Designing a helical minibinder for a charged and aromatic surface on MopA

How can a small helical protein hold a surface where aromatic rings sit among both positive and negative charges? Greasy side chains can cover the rings, but they cannot pair with the charges. Charged side chains can pair with an opposite partner, but they suffer beside a like one. Each position on the binder has to settle this for its own surroundings.

The target is the molybdenum-pterin-binding protein MopA from Pseudomonadota, possibly one domain of it. The binder is a minibinder of 74 residues.

Target sequence: MTVIKIRIDFEGERYIGHGRIQLLELIGEHGSIAQAAKAMGMSYKRAWYLMDEFGAMFTDPLIERQHGGRGGGAAKLTPFGADLVRQYRNMEAQALSVFAKPLASIEKHLARPGKSDPKPAKKPPQSARA

Starting binder sequence: QLIDPDELRNMSPDEAIAAFRRLLKRLENYEDEEEIEEFMEVFREMRRKFAGDEEMIRALRRMLREALGEDDDF

Predicted starting complex, target first:
Amino acid sequence: MTVIKIRIDFEGERYIGHGRIQLLELIGEHGSIAQAAKAMGMSYKRAWYLMDEFGAMFTDPLIERQHGGRGGGAAKLTPFGADLVRQYRNMEAQALSVFAKPLASIEKHLARPGKSDPKPAKKPPQSARA
Amino acid sequence: QLIDPDELRNMSPDEAIAAFRRLLKRLENYEDEEEIEEFMEVFREMRRKFAGDEEMIRALRRMLREALGEDDDF
Repeated sequence: MTVIKIRIDFEGERYIGHGRIQLLELIGEHGSIAQAAKAMGMSYKRAWYLMDEFGAMFTDPLIERQHGGRGGGAAKLTPFGADLVRQYRNMEAQALSVFAKPLASIEKHLARPGKSDPKPAKKPPQSARA
Repeated sequence: QLIDPDELRNMSPDEAIAAFRRLLKRLENYEDEEEIEEFMEVFREMRRKFAGDEEMIRALRRMLREALGEDDDF
């Protein structure tokens, strides 16, 4: 189950990351910010903040609210939002294909999972606090 | 209603920051989706008020991120 997560950093501390794309994708699939947040195990407050911060990077909106103003974050993706998800997922698929051989070589050296796994490497102290 | 948007627009910068800090202290207690959406509109208005002040906008984002316990993995 090898995955490649792609982070794309732009000028001005702006970035596209796997988690923001996943949240945006789930909003499109559920038609609801609240349901997408639930699916990722995050609060509605955090989902709104993440989408507001992510959307502020772009000149076009990522999400449009459903007419009628229902609470619970009824929403759908704009054409740009949907295209952004599609492009990002395409990049992930291409990366796995392009690097299949070096990944297979690296995988030969992975320790077996399960009983013999060592303790995780020491975490940087500040990443959990941000 | 969390705060009147017209009052926020007419506040001095120091008053607006103080009001925002008070709202942040209560953010963990917000469970109603309408209240959360109202808070996010206040946050957008704060960004508009300090447009062009990149250090202040980064500070406002950091304050909110800390109140929400945000992880950098996103």

On the target, the rings are Tyr44, Trp48 and Tyr49. Lys45, Arg46 and Arg65 bring positive charge, and Asp52 and Glu53 bring negative charge. The binder faces them mainly with helices 3 and 4, helped by the end of helix 2 and the C-terminal tail.

The structures and all the effects on binding described here are a prediction model's guesses, presumably reasonable ones, and none has been measured. Each mutant is compared with the template, meaning the best design so far. Try to answer each question before reading on.

What happens when Leu27 to Gln puts a polar side chain near the end of the binder's helix 2?

Result: Predicted affinity falls, and the template stays as it is. In the template, Leu27 lies against the target's Lys45, and its backbone hydrogen-bonds to the same residue. For Gln27 the model gives no reliable placement. A likely reason is that polar glutamine gives up the greasy contact leucine makes with the carbon chain of Lys45.

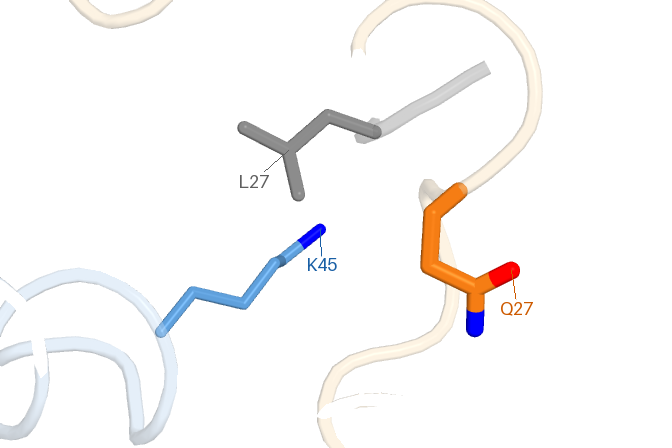
Leu27 to Gln, laid onto the earlier design's structure beside the target's Lys45, with the old side chain gray, the new one orange and the target blue. In every panel, a dashed line is a polar contact in that particular model; a bond that most other predictions lack is treated as absent in the text.

Can the binder take three mutations at once: Glu33 to Pro and Glu37 to Asp in helix 3, and Glu70 to Asp in the tail loop?

Result: Predicted binding is about the same, so the template is kept. Pro33 still packs against the target's Tyr44 and now reaches Gly71, but the side-chain hydrogen bond from Glu33 to the backbone of Gly72 is gone. Asp37 keeps the hydrogen bond to Tyr44 and the salt bridge with the target's Arg65, while losing the packing on Trp48. Residue 70 only grazes Arg46 either way. Position 33 is near the start of helix 3, where proline is usually easier to accept than mid-helix, which may be why it does little harm here.

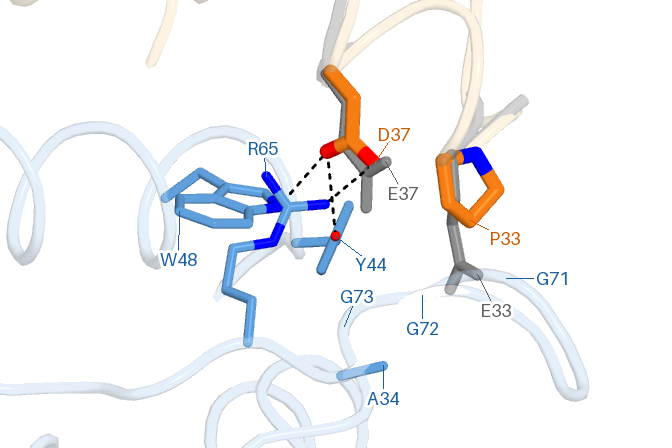
Glu33 to Pro and Glu37 to Asp, near the target's Tyr44, Trp48, Arg65 and Gly72.

What if Glu37 to Asp is paired instead with Met40 to Phe, one turn further along helix 3?

Result: The modelled interaction gets stronger, and this mutant becomes the template. Met40 packs on the target's Trp48 and Asp52; Phe40 covers both and adds Tyr49. Asp37 hydrogen-bonds to Tyr44 and Trp48 and packs on Tyr44, though its salt bridge with Arg65 is absent from this model. An aromatic ring at position 40 plausibly suits the neighboring Trp48 and Tyr49, but the two mutations came together and the gain cannot be divided between them.

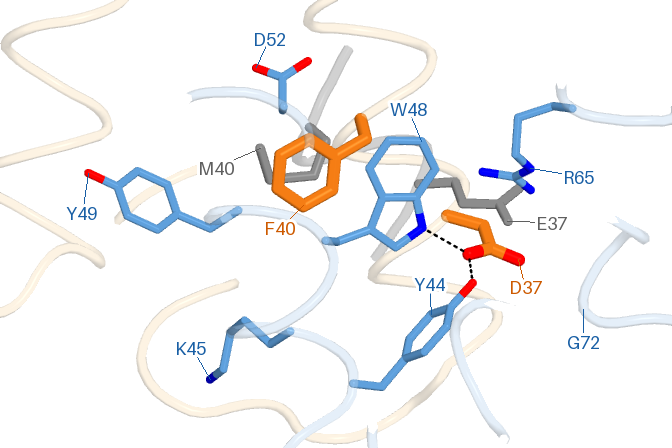
Glu37 to Asp and Met40 to Phe, near the target's Tyr44, Trp48, Tyr49, Asp52 and Arg65.

Does the new ring at position 40 work as well with a hydroxyl group, in Phe40 to Tyr?

Result: Predicted affinity falls, and Phe40 stays in the template. Tyr40 still packs on the target's Trp48 but loses Tyr49 and Asp52. The two side chains differ only by the hydroxyl, so the added polarity is probably unwelcome at this spot.

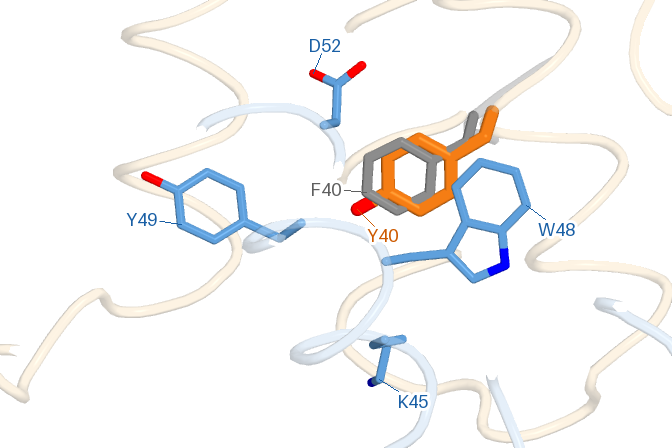
Phe40 to Tyr, near the target's Trp48, Tyr49 and Asp52.

What do Leu27 to Ser in helix 2, Ile36 to Pro in helix 3 and Glu70 to Met in the tail do together?

Result: Predicted binding is far weaker, and the template does not change. It had Leu27 on the target's Lys45, Ile36 across Tyr44, Lys45 and Trp48, and Glu70 just grazing Arg46. None of the three replacements is placed reliably. Proline within a helix commonly disturbs it, so Ile36 to Pro is a reasonable suspect, but this mutant cannot separate it from the other two.

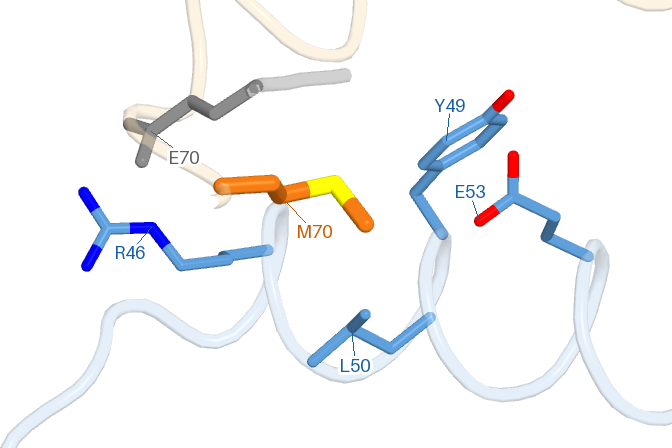
Glu70 to Met, near the target's Arg46, Tyr49, Leu50 and Glu53.

In the loop between helices 2 and 3, can Tyr30 give way to a flexible, greasy side chain, as Tyr30 to Met?

Result: Yes; predicted affinity rises, and Met30 enters the template. The contact at this position is the same before and after: a hydrogen bond from the binder's backbone to the target's Lys45. Elsewhere, the backbone of Phe74 gains a hydrogen bond to Arg20, while Phe43 no longer packs on Asp52. The gain belongs to this single mutation, but the contacts at position 30 do not explain it.

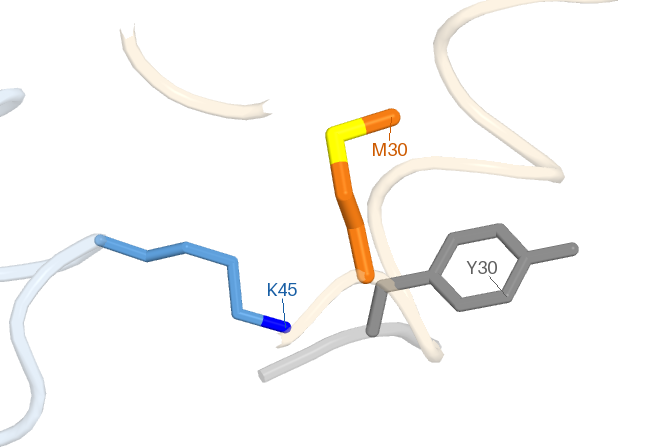
Tyr30 to Met, beside the target's Lys45.

Would a greasy residue serve better near the start of helix 3, in Glu33 to Leu?

Result: The modelled interaction gets weaker, so Glu33 is retained. Leu33 still packs on the target's Tyr44 and also touches Gly71, but leucine cannot replace the side-chain hydrogen bond to the backbone of Gly72. That loss may contribute. It is not a full answer, because Pro33 lost the same bond in a mutant that held level. Ile36 also comes away from Trp48, and the binder's Arg44 now sits close to the target's Arg65, a like charge.

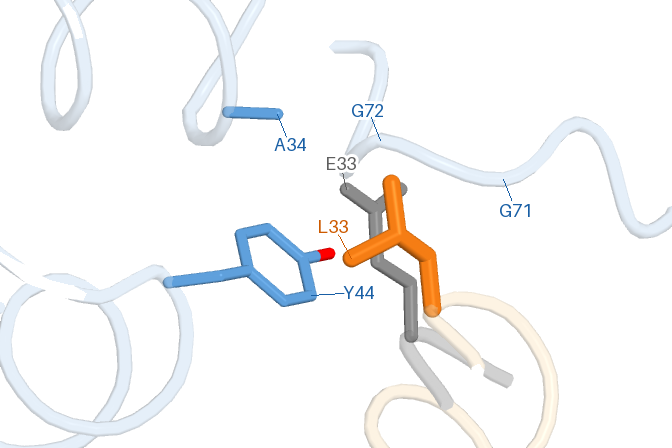
Glu33 to Leu, near the target's Tyr44, Gly71 and Gly72.

How does the template respond to two conservative mutations, Leu27 to Met in helix 2 and Arg65 to Lys in helix 4?

Result: There is no real change in predicted affinity, and the template stands. Met27 keeps both the packing on the target's Lys45 and the backbone hydrogen bond to it. The binder's Lys65 only grazes Tyr49, where Arg65 packed on it, and the backbone bond from Phe74 to Arg20 disappears. Methionine is greasy like leucine, which fits its easy acceptance at position 27.

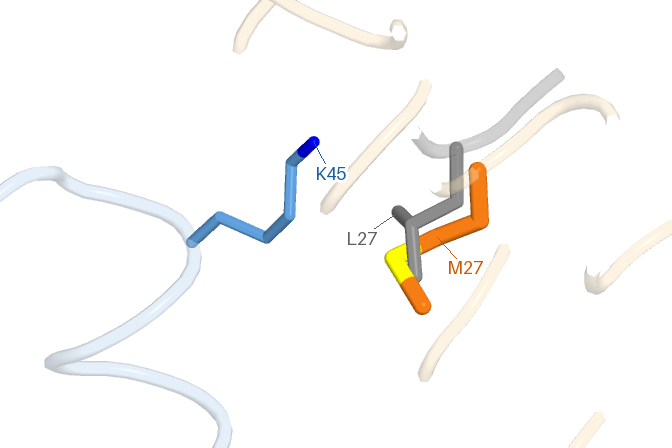
Leu27 to Met, beside the target's Lys45.

Does the very first residue matter, when Gln1 to Gly removes its side chain?

Result: Predicted binding holds level, and the template keeps Gln1. Neither residue has a lasting contact with the target, so there is little here to lose.

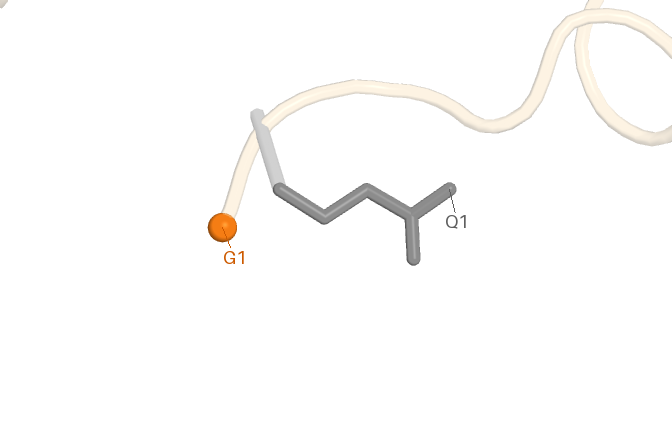
Gln1 to Gly, with no target residue close enough to be drawn.

What about changing three acidic residues together: Glu28 to His in helix 2, with Glu34 to His and Glu41 to Val in helix 3?

Result: Predicted affinity barely moves, and the template is left alone. Residue 28 reaches the target's Lys45 through its backbone, and that hydrogen bond survives in His28. Positions 34 and 41 have no steady contact with the target before or after. At all three places, then, the side chain is doing little at this stage.

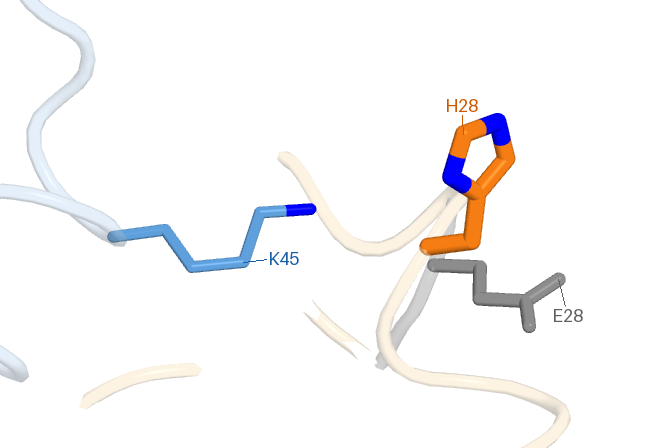
Glu28 to His, beside the target's Lys45.

Can helix 3 spare a positive charge, in Arg44 to Gln?

Result: Predicted binding is weaker, and Arg44 stays. This is so even though Arg44 only brushes the target's Trp48 and Asp52 in the template, while Gln44 forms a hydrogen bond to Asp52. Phe43 gains packing on Asp52, and Ile36 loses Trp48. Neutral glutamine cannot offer acidic Asp52 the charge attraction that arginine can, which may outweigh the new bond.

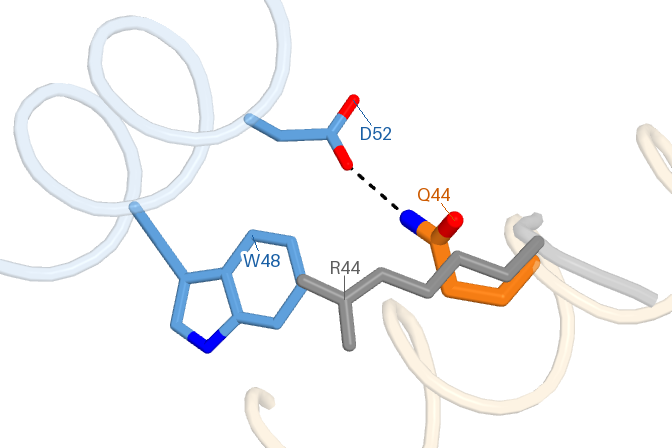
Arg44 to Gln, near the target's Trp48 and Asp52.

In helix 4, is there room for a larger side chain, in Leu64 to Phe?

Result: Predicted affinity falls, and the template keeps Leu64. Phe64 still packs on the target's Tyr49, as leucine did, while Ile36 loses its contact with Trp48. The bulkier ring may simply fit less well.

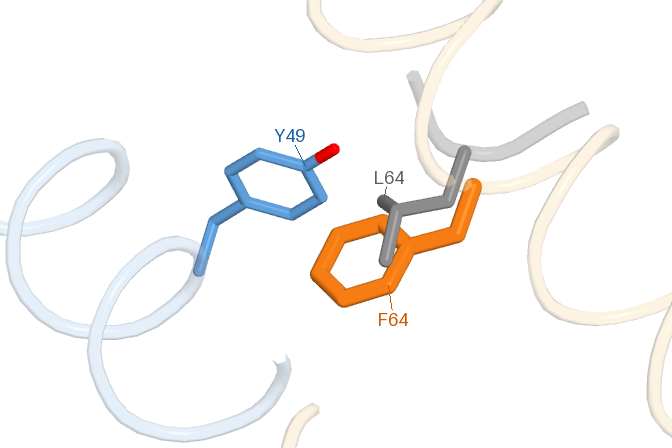
Leu64 to Phe, beside the target's Tyr49.

If size is the issue there, does Leu64 to Ile, with the same number of carbons, do better?

Result: No; the modelled interaction again gets weaker, and Leu64 remains. Ile64 also packs on the target's Tyr49, and Ile36 again loses Trp48. Since isomers differ only in shape, this position seems to be sensitive to side-chain shape as well as bulk.

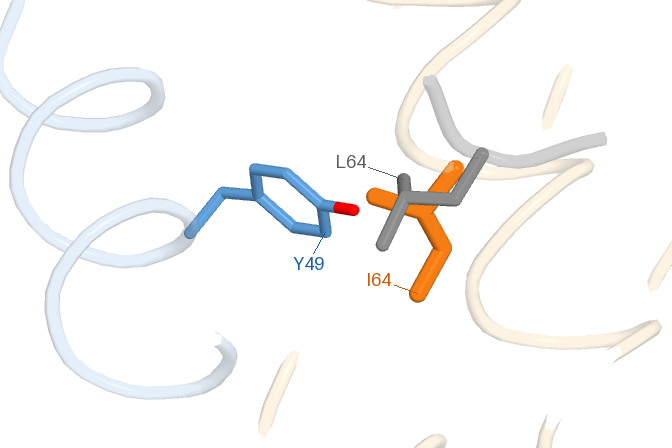
Leu64 to Ile, beside the target's Tyr49.

What follows from combining Leu27 to Phe in helix 2, Glu34 to Asp in helix 3 and Arg61 to Phe in helix 4?

Result: Predicted affinity rises, and all three mutations join the template. Phe27 keeps leucine's packing and backbone bond to the target's Lys45. Asp34 lightly touches Arg70 and Gly71. Arg61 had salt bridges with Asp52 and Glu53; Phe61 gives these up and packs on Tyr49, Asp52, Glu53 and Ala56. Glu41 gains a salt bridge with the target's Arg65, and Leu68 gains packing on Arg46. Against this, Arg44 comes close to the target's Arg65 and Ile36 loses Trp48. Wider greasy contact from Phe61 may help, but the three mutations share the credit.

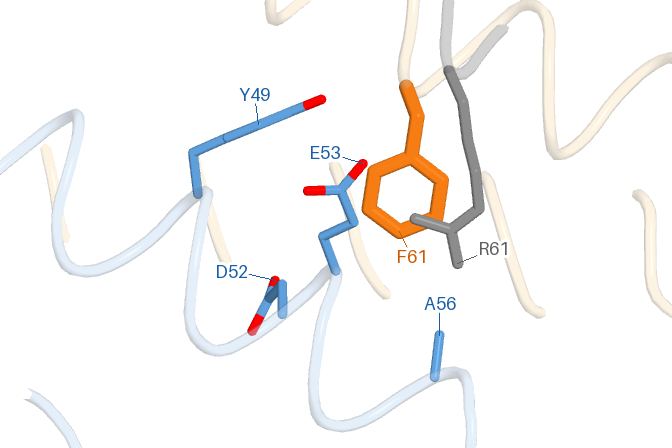
Arg61 to Phe, near the target's Tyr49, Asp52, Glu53 and Ala56.

How does this template take Gln1 to Gly at the N-terminus together with Arg44 to Gln and Arg48 to Lys in helix 3?

Result: Predicted binding is weaker, and the template is unchanged. Arg44 now has a salt bridge with the target's Asp52, and Gln44 keeps only a light touch there. Positions 1 and 48 have no steady contact with either residue. Glu41 loses its salt bridge with the target's Arg65, Phe61 leaves Tyr49 and Leu68 leaves Arg46. Losing the positive charge beside Asp52 is the likeliest cause, since Arg44 to Gln alone also weakened the prediction.

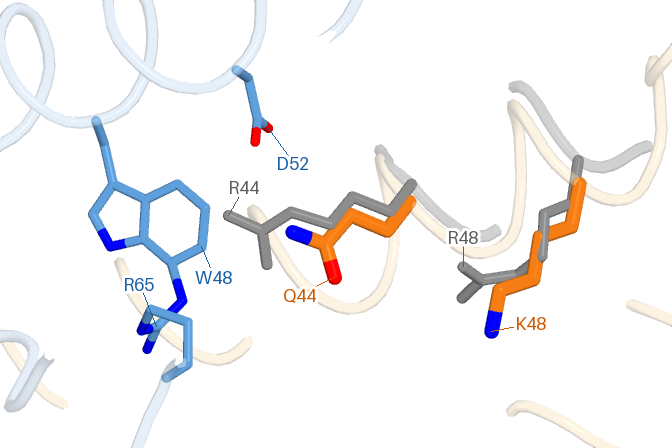
Arg44 to Gln and Arg48 to Lys, near the target's Trp48, Asp52 and Arg65.

Can Phe40 go back to Met in helix 3 while the tail takes Asp71 to Asn and Asp73 to His?

Result: Predicted affinity is essentially unchanged, and the template stands. Met40 keeps the target's Trp48 and exchanges Tyr49 for Asp52. The tail loosens: the backbone bond from residue 71 to Arg46, the salt bridge from Glu70 to Arg46 and the backbone bond from Phe74 to Tyr15 all go. Asp72 also moves away from the like-charged Glu53, a relief that may offset part of the loss.

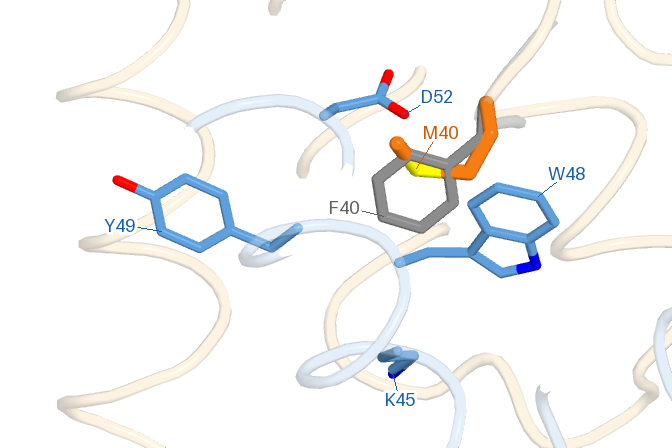
Phe40 to Met, near the target's Trp48, Tyr49 and Asp52.

What do Asn29 to Arg in helix 2 and Asp37 to Tyr with Phe43 to His in helix 3 do?

Result: Predicted binding is far weaker, and the template is kept. Asp37 had hydrogen bonds to the target's Tyr44 and Trp48 and a salt bridge with Arg65. Tyr37 packs on Trp48, Arg65 and His67 and hydrogen-bonds to His67, but it has no charge to pair with Arg65. That probably hurts, although the mutations are not separated. Residues 29 and 43 keep their faint contacts with Lys45 and Asp52, while Phe61 loses Tyr49 and Asp52.

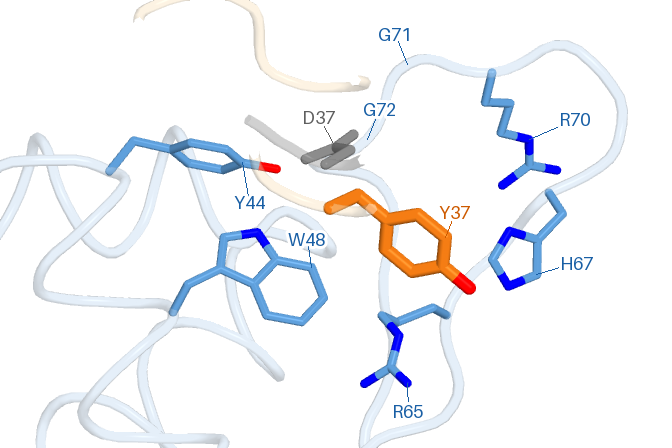
Asp37 to Tyr, near the target's Tyr44, Trp48, Arg65 and His67.

Finally for helix 3, what if Asp34 to Arg and Asp37 to Asn are joined by Leu68 to Phe in helix 4?

Result: Predicted affinity drops sharply, and the template remains. Asn37 keeps the hydrogen bonds to the target's Tyr44 and Trp48 but loses the salt bridge with Arg65. Arg34 grazes Gly69 instead of Arg70 and Gly71. Phe68 packs on the same Lys45, Arg46 and Tyr49 as leucine. The loss of two negative charges near Arg65 and Arg70 is a plausible cause, though the share of each mutation is unknown.

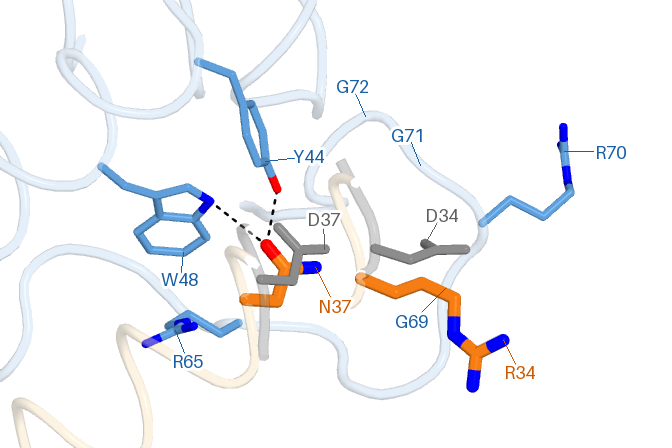
Asp34 to Arg and Asp37 to Asn, near the target's Tyr44, Trp48, Arg65 and Arg70.

The best design overall is therefore the template formed with Phe27, Asp34 and Phe61, which also carries Met30, Asp37 and Phe40. Its predicted affinity is far higher than that of the starting design.

Final binder sequence: QLIDPDELRNMSPDEAIAAFRRLLKRFENMEDEDEIDEFFEVFREMRRKFAGDEEMIRALFRMLREALGEDDDF

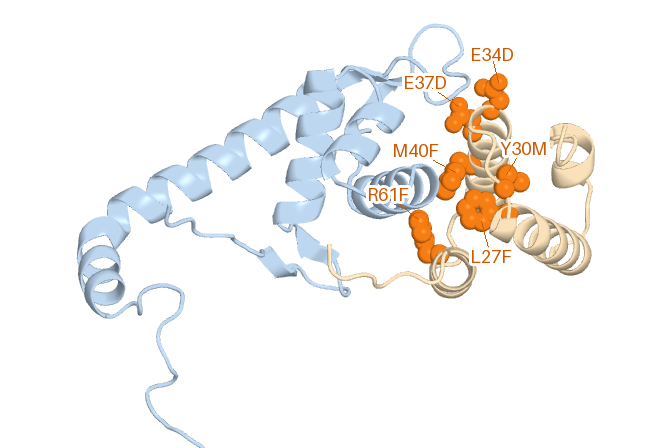
The whole final complex, with the target pale blue, the binder pale orange and the side chains that differ from the start shown as orange spheres.

What does this target want from a binder? Around the target's Trp48 and Tyr49, the predictions favor greasy side chains of the right shape. Position 40 accepts Phe or Met but not Tyr, and position 64 prefers Leu to both Phe and Ile. Phe61 belongs to a successful combination, so its own share is unproven.

Near the target's Arg65, they favor a negative charge at position 37. Asp serves there, and both mutants that removed the charge did far worse, though always with other mutations alongside. Near Asp52, they favor a positive charge at position 44: Arg44 to Gln lowers predicted affinity alone and in company.

Beside Lys45, position 27 suits a greasy residue. Leu, Met and Phe all appear in designs that hold or gain, whereas Gln weakens the prediction. Position 30 favors Met over Tyr for reasons the contacts leave open. At position 33, Glu is a safer choice than Leu.

The things to avoid are polar groups at positions 27 and 40, loss of charge at 37 and 44, and, more tentatively, proline at 36. Residue 1 appears free to vary. A contact list is only a partial guide: Ile36 lost Trp48 in weaker mutants and in a stronger one alike.